# A helical minibinder against a CpXC domain-containing protein

## The starting complex

The starting design is a 65-residue minibinder that lays its second and third helices, and the loop between them, across a largely helical surface of a CpXC domain-containing protein from Bacteroidales.

Target sequence: MKPTKNKFHCPACQHTKMLFATKEEAIRFLKYNADDIEHETGKRPVRTYYCTACGGWHITSKPQSSDYHSLVKRYGETDGKKIFDEVSAIKGRRHGIKEGLCRKIKDLRHIMRFETIDLERCQSLINELIGYFETVMGNGLEEETSVMKLFSKFSHLCFQFIEKKRLQTQIA

Starting binder: MSKLKNLSEKERYDYVQKAKKRFGKKLMKLIKKGGFKDSPKTVKKLFELQEEVIKEADEELEKKK

Predicted starting complex, target first:
């Protein structure tokens, strides 16, 4: 379906833009039409945003930029730098959380390769990893693919640990 | 007890993969609820969660027969 009938002049950006009544409609359109739009225009839409001037949602091929120069150009030096510092701190915290997850999952996997495992060390690592995942989920990071992959690995290791603990202690 | 002996290799693989996937979903929900606040019971909770998903998988196998 070609959405040319849903194009309106946007006063905020002074371009013709598609206008969607709800975020869900804009996301659905982007999900199903991005390939066709890219083929026809050479630019792939990558996100949605709300436009107060139009009172609705648009799609755009421009990624949300957080680099210093783009932020300063958009918001001025003072506000741009402030936003950059805030975004950089968030990225740094998220990176640190992921590195901790990755390292501890590797440690747990290594222990799991032995025939007889150190049950107390595995339990300690599992407790630490649960704490990391509680932090991740409290901050909404579980939507990231890399985090979900790490969680899948962790979940499988927990499943395996219970089986090994059962065998080593003969708990029925 | 377990009906795995009567299953093909593919059916056994599917059974185990479904149980592991369901375990992961339930584990995520429990972590989100803060269900591991009392860390001395972590292993018991994991054991109970695994037993729950195995029971559910066994019930689904009985329905297919």
């Amino acid at each position: 379906m070609k959405p040319t009938k849903n194009k309106f002049h946007c006063p905020a950006c002074q371009h013709t833009k598609m206008l969607f009544a709800t975020k869900e409609e804009a996301i659905r359109f982007l999900k199903y039409n991005a390939d066709d739009i890219e083929h026809e225009t050479g630019k792939r839409p990558v996100r949605t945003y709300y436009c107060t001037a139009c009172g609705g949602w648009h799609i755009t091929s421009k990624p949300q930029s957080s680099d210093y120069h783009s932020l300063v150009k958009r918001y001025g030096e003072t506000d741009g730098k402030k936003i950059f510092d805030e975004v950089s701190a968030i990225k740094g915290r998220r990176h640190g959380i992921k590195e901790g997850l990755c390292r501890k999952i590797k440690d747990l996997r290594h222990i799991m390769r032995f025939e007889t495992i150190d049950l107390e060390r595995c339990q300690s690592l599992i407790n630490e990893l649960i704490g990391y995942f509680e932090t991740v989920m409290g901050n909404g990071l579980e939507e990231e693919t890399s985090v979900m992959k790490l969680f899948s690995k962790f979940s499988h290791l927990c499943f395996q640990f219970i089986e090994k603990k059962r065998l080593q202690t003969q708990i029925a | 007890m377990s009906k795995l002996k009567n299953l093909s290799e593919k059916e056994r693989y599917d059974y185990v993969q479904k149980a592991k996937k369901r375990f992961g979903k339930k584990l995520m929900k429990l972590i989100k609820k803060g269900g591991f606040k009392d860390s001395p019971k972590t292993v018991k909770k994991l054991f109970e969660l695994q037993e729950e998903v195995i029971k559910e998988a066994d019930e689904e196998l009985e329905k297919k027969k």

From binder helix 2, Phe23, Leu27, Met28 and Ile31 cover a hydrophobic stretch that includes target Met137, Phe151 and Phe159. In helix 3, Val43, Leu46 and Phe47 gather around target Phe161 and Ile162, while binder Thr42 hydrogen-bonds to target Asn127.

All structures and binding effects are computed rather than measured. Each design is compared with the reference, the best binder up to that point.

## Helix 2 and the hydrophobic face

If the binder is edited from leucine 27 to isoleucine, it is predicted to bind about as strongly. The isomer still meets target Phe151 and Ser155 and gives up Phe154 at no evident cost. Without a gain, the swap is not kept.

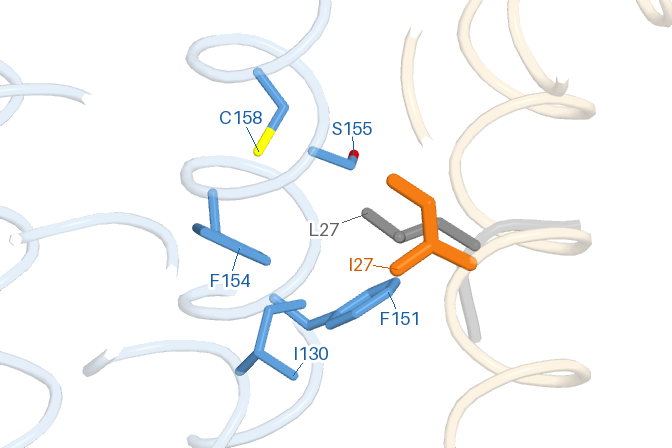
Leucine 27 to isoleucine near target Phe151, Phe154 and Ser155, with the old side chain gray, the new one orange and target residues blue. Each close-up shows one of several predicted models, with close polar atoms joined by dashes; the text goes by what most predictions agree on, which may be fewer bonds.

For the design combining glycine 24 to leucine with lysine 32 to tryptophan, predicted binding is far worse. Gly24 originally grazes target Phe151 and Ser155, and binder Lys32 rests on target Met137. The variant has no reliable placement; added bulk at either site may obstruct the fit.

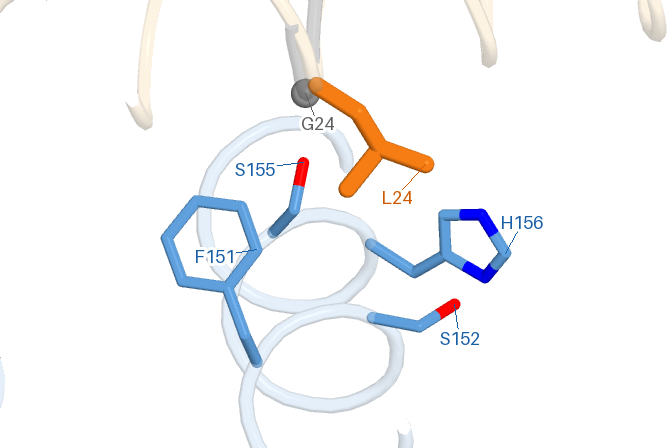
Glycine 24 to leucine, superimposed on the reference pose beside target Phe151 and Ser155.

Once lysine 20 to tyrosine and leucine 46 to isoleucine are in the sequence, expected affinity is much lower. In the reference, Lys20 lies along target His156 and Phe159, and binder Leu46 meets target Ile162. With no dependable complex to inspect, the effects of the rigid ring and the altered branching cannot be separated.

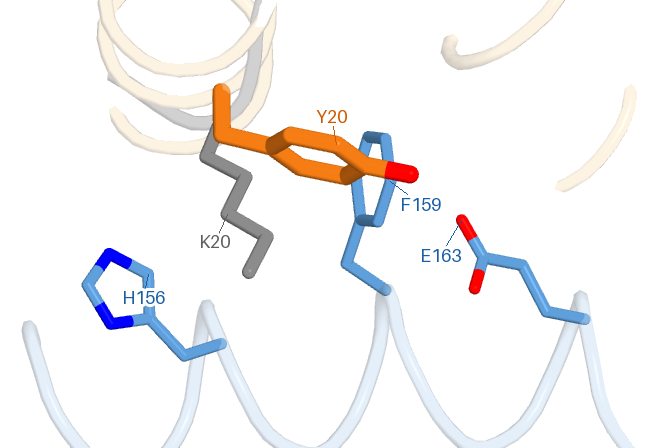
Lysine 20 to tyrosine, overlaid on the reference pose near target His156, Phe159 and Glu163.

If the only swap is lysine 20 to methionine, the binder is expected to hold about as well. Methionine preserves the contacts with target His156 and Phe159, suggesting that lysine serves here through its flexible hydrocarbon stem more than its charge.

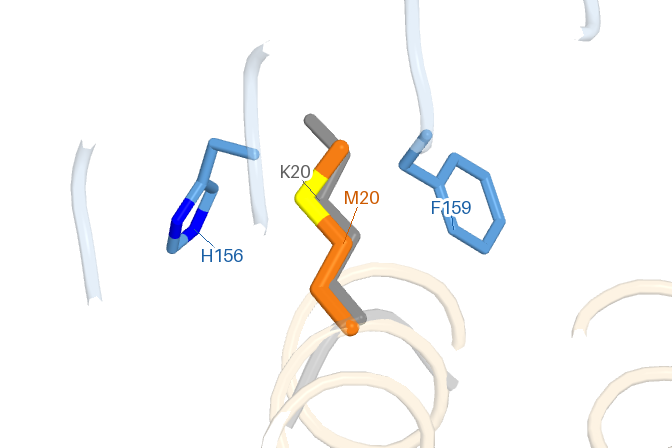
Lysine 20 to methionine beside target His156 and Phe159.

For the phenylalanine 23 to glutamine design, the modelled interface binds far worse. The original ring sits against target Cys158, Phe159 and Ile162. A polar amide probably covers this nonpolar patch poorly, and no convincing bound arrangement emerges.

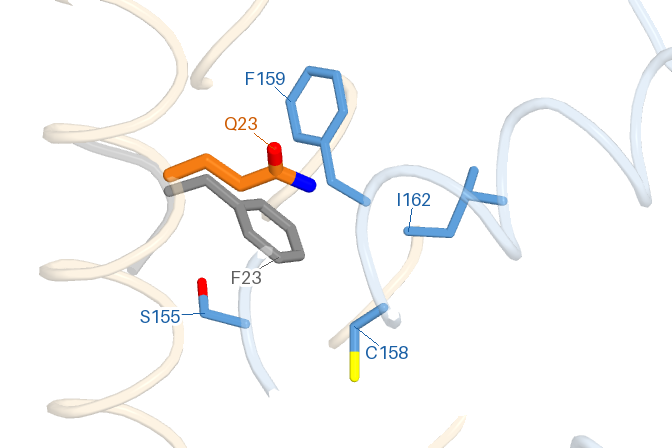
Phenylalanine 23 to glutamine, placed on the reference pose among target Cys158, Phe159 and Ile162.

Once phenylalanine 23 is changed to isoleucine, predicted affinity again falls sharply. Isoleucine is nonpolar, yet yields no trustworthy pose over the same patch. Hydrophobicity alone therefore seems insufficient, and the ring's reach or flat shape may be needed.

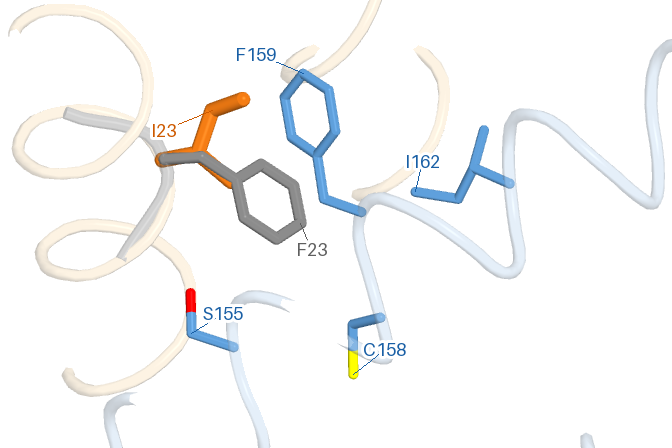
Phenylalanine 23 to isoleucine, placed on the reference pose among target Cys158, Phe159 and Ile162.

If the binder takes both leucine 27 to serine and leucine 46 to histidine, it is predicted to bind much less strongly. The first leucine covers target Phe151, Phe154 and Ser155, and the second target Ile162. More polar replacements plausibly weaken this packing, though the variant's placement is uncertain and neither swap is isolated.

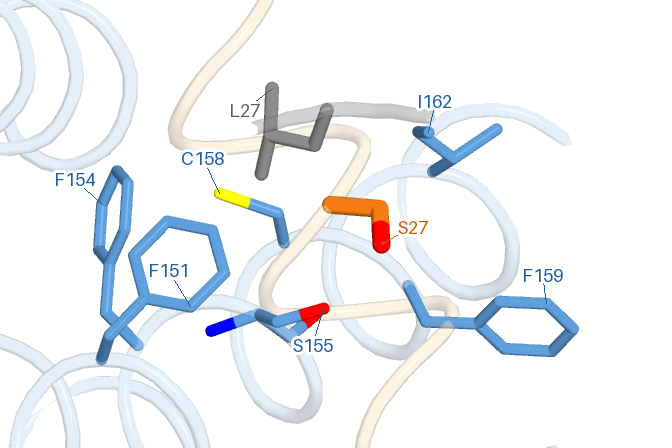
Leucine 27 to serine, overlaid on the reference pose near target Phe151, Phe154 and Ser155.

For the design pairing leucine 27 to tryptophan with isoleucine 31 to lysine, computed binding is far worse. Ile31 normally nestles against target Phe133, Glu134 and Met137, one helical turn from binder Leu27. No credible complex forms, perhaps because the indole is too large or the lysine charge would be buried.

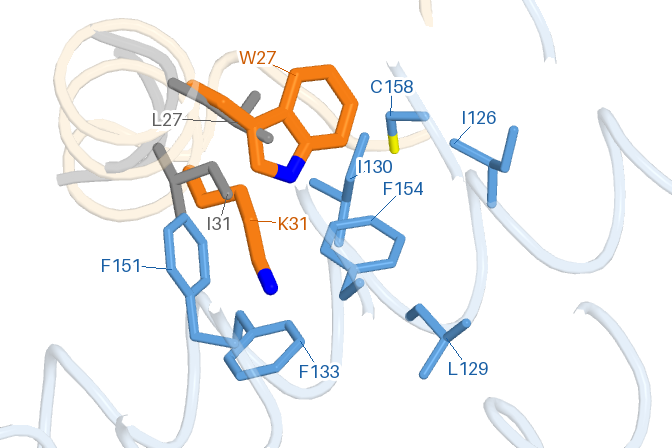
Leucine 27 to tryptophan and isoleucine 31 to lysine, set on the reference pose near target Ile130, Phe133 and Phe151.

Once leucine 27 to proline and phenylalanine 36 to isoleucine are introduced, expected affinity drops steeply. Proline lacks the backbone hydrogen that helical bonding needs, and the loop swap removes a ring from target Ile130. Either could explain why the binder finds no secure position.

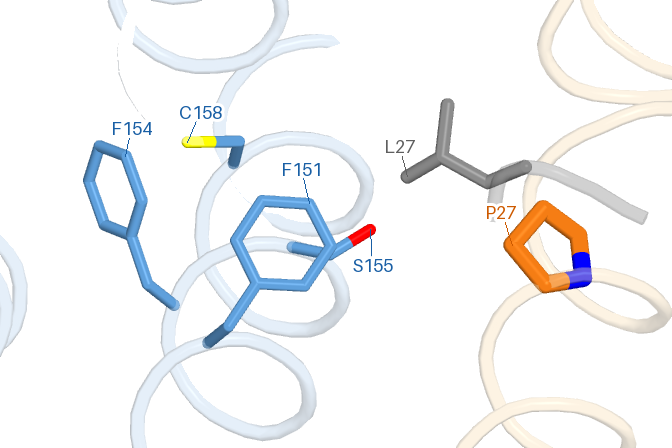
Leucine 27 to proline with target Phe151, Phe154, Ser155 and Cys158.

If glycine 24 is changed to alanine, the binder is predicted to bind about as strongly. Like glycine, alanine only brushes target Phe151 and Ser155, so a methyl group appears to fit without adding much. The starting design remains the reference.

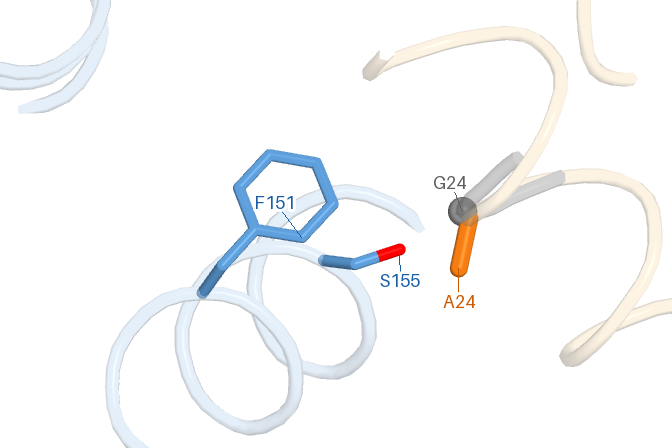
Glycine 24 to alanine opposite target Phe151 and Ser155.

## Helix 3 and its neighbours on helix 2

For the valine 43 to isoleucine design, the interface is predicted to bind better. Both side chains contact target Gln123, Phe161 and Lys165, so the extra carbon probably fills the same site more snugly. This design becomes the reference.

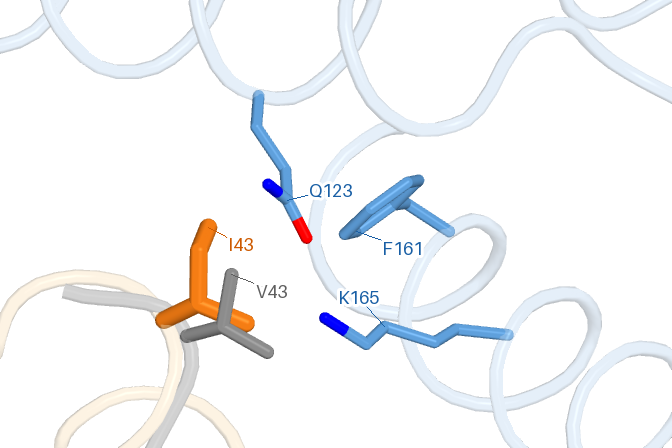
Valine 43 to isoleucine among target Gln123, Phe161 and Lys165.

Once leucine 27 to methionine is added, computed affinity is essentially unchanged. Methionine retains leucine's partners and also reaches target Ile130 and Cys158, while binder Ile31 picks up target Phe151. Wider contact brings no clear benefit, possibly because ordering a flexible chain has a cost, and Leu27 stays.

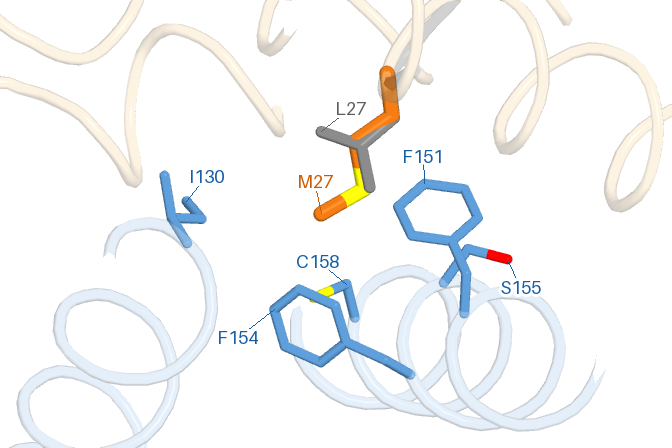
Leucine 27 to methionine near target Ile130, Phe151, Phe154 and Cys158.

If the binder is edited from glutamine 50 to tyrosine, it is expected to bind more strongly. Glutamine hydrogen-bonds to target Arg166 and the backbone of target Phe159. Tyrosine gives up these bonds but keeps the packing against target Phe159 and Ile162, extending it to Glu163 and Arg166. The broad ring apparently compensates, even as binder Phe23 loses touch with target Ile162. Tyr50 is carried forward.

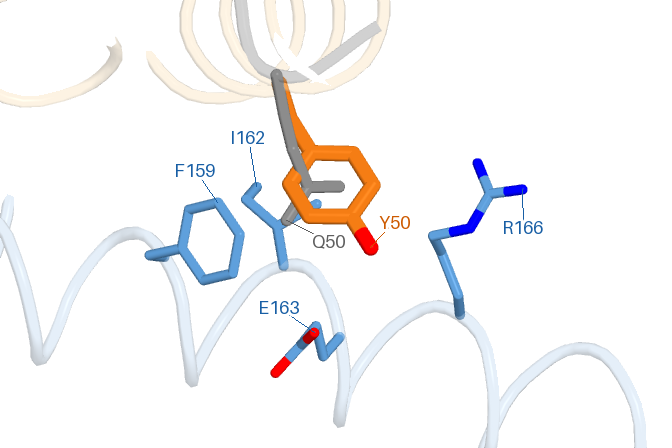
Glutamine 50 to tyrosine beside target Phe159, Ile162, Glu163 and Arg166.

## The rim and its surroundings

For the design joining serine 39 to arginine with glutamate 51 to aspartate, predicted binding is better. Ser39 has no steady partner, whereas Arg39 forms a salt bridge with target Glu134; binder Asp51 preserves glutamate's bridge to target Arg166. Binder Tyr50 also gains a hydrogen bond to target Glu163, and target Ile162 regains binder Phe23 while losing Leu46. The new charge pair and the shorter acid may each contribute, and both enter the reference.

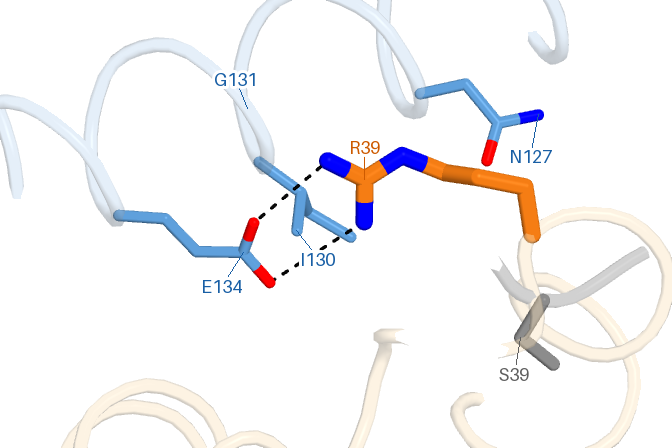
Serine 39 to arginine near target Asn127, Ile130 and Glu134.

Once isoleucine 43 to glutamine and phenylalanine 47 to alanine are in the sequence, expected affinity is about the same. Gln43 leaves target Phe161 but hydrogen-bonds to target Lys165. Ala47 sheds most of the ring's packing against target Ile162, Lys165 and Arg166. Elsewhere, binder Leu46 replaces Phe23 against target Ile162, and binder Arg39 takes over Thr42's packing against target Asn127. Gains may offset losses, and neither swap is retained.

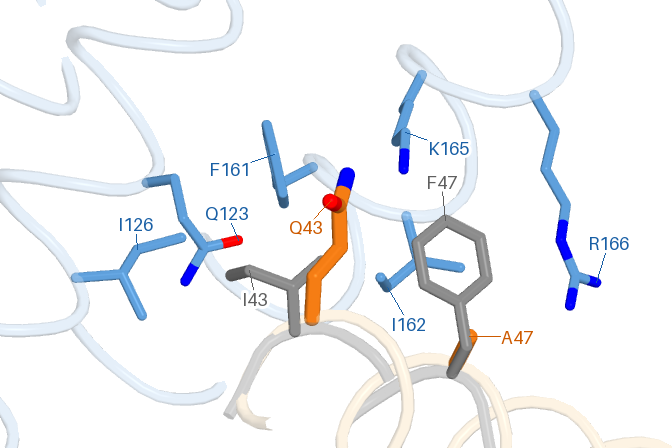
Isoleucine 43 to glutamine and phenylalanine 47 to alanine near target Phe161, Ile162, Lys165 and Arg166.

If aspartate 58 is changed to glutamate, the binder is predicted to bind far less strongly. Asp58, further along helix 3, makes no lasting contact with the target, yet the variant cannot be placed reliably. The contacts do not explain this result.

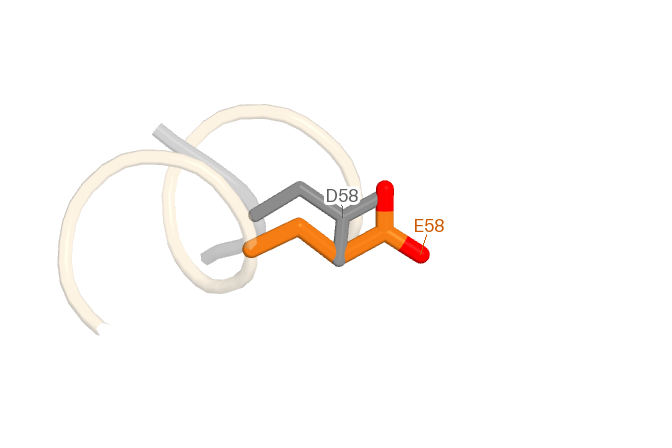
Aspartate 58 to glutamate on the reference pose, with no target residue close enough to draw.

For the alanine 19 to methionine design, modelled binding is far worse. Ala19 on helix 2 sits directly against target Phe159. A longer side chain may not fit there, although no well-defined complex is available to confirm this.

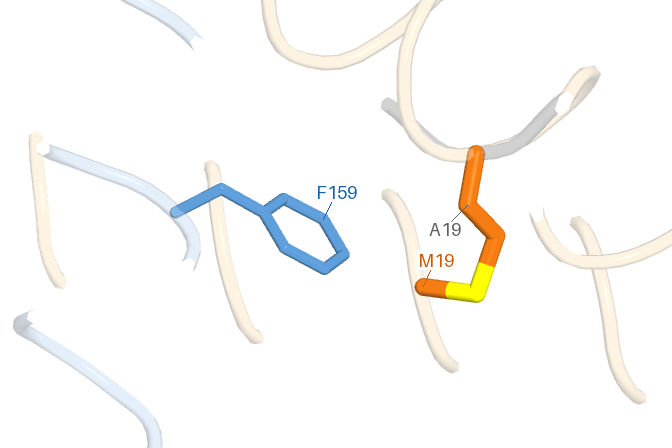
Alanine 19 to methionine, superimposed on the reference pose beside target Phe159.

Once arginine 39 is changed to phenylalanine, predicted affinity is lower. The salt bridge to target Glu134 disappears, and the ring finds no stable partner. Because binder Asp51 is unchanged, this supports a contribution from Arg39 itself, which is kept.

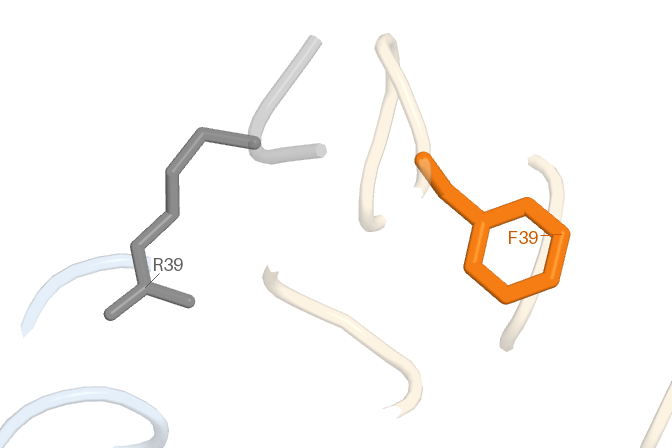
Arginine 39 to phenylalanine, with the earlier binder laid onto the new pose and no target residue close enough to draw.

## The interface as a whole

The best design carries valine 43 to isoleucine, glutamine 50 to tyrosine, serine 39 to arginine and glutamate 51 to aspartate. Its interface is modelled with confidence, and it is predicted to bind far better than the start.

Final binder: MSKLKNLSEKERYDYVQKAKKRFGKKLMKLIKKGGFKDRPKTIKKLFELYDEVIKEADEELEKKK

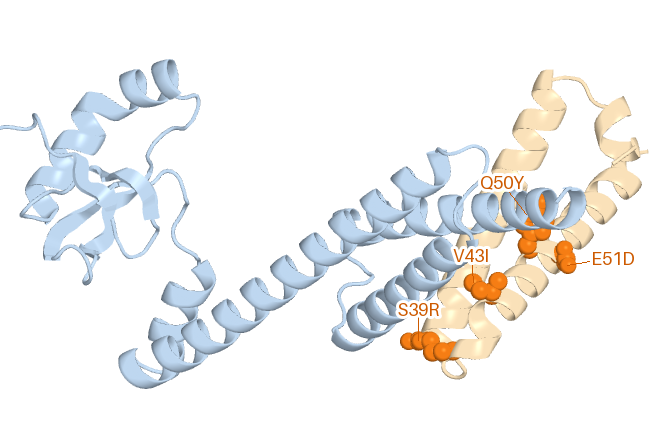
The final complex, with the target pale blue, the binder pale orange and side chains that differ from the start as orange spheres.

On helix 2, the predictions favor an aromatic ring at binder position 23 and a medium-sized nonpolar side chain at 27, where leucine, isoleucine and methionine all serve. Small residues suit positions 19 and 24, and flexible lysine or methionine suits 20. Binder Met28, Ile31 and loop Phe36 complete the hydrophobic face, though none is varied alone.

On helix 3, they favor isoleucine at 43, tyrosine at 50, arginine at 39 facing target Glu134, and an acid at 51 facing target Arg166. Binder Phe47 can give way to alanine, at least alongside Gln43. The predictions argue against removing the ring at 23, enlarging Ala19 or assuming that a mild swap away from the interface, as at Asp58, is safe. Less certainly, since the evidence comes from paired swaps, they discourage bulk at 24 and polar, oversized or helix-breaking residues at 27.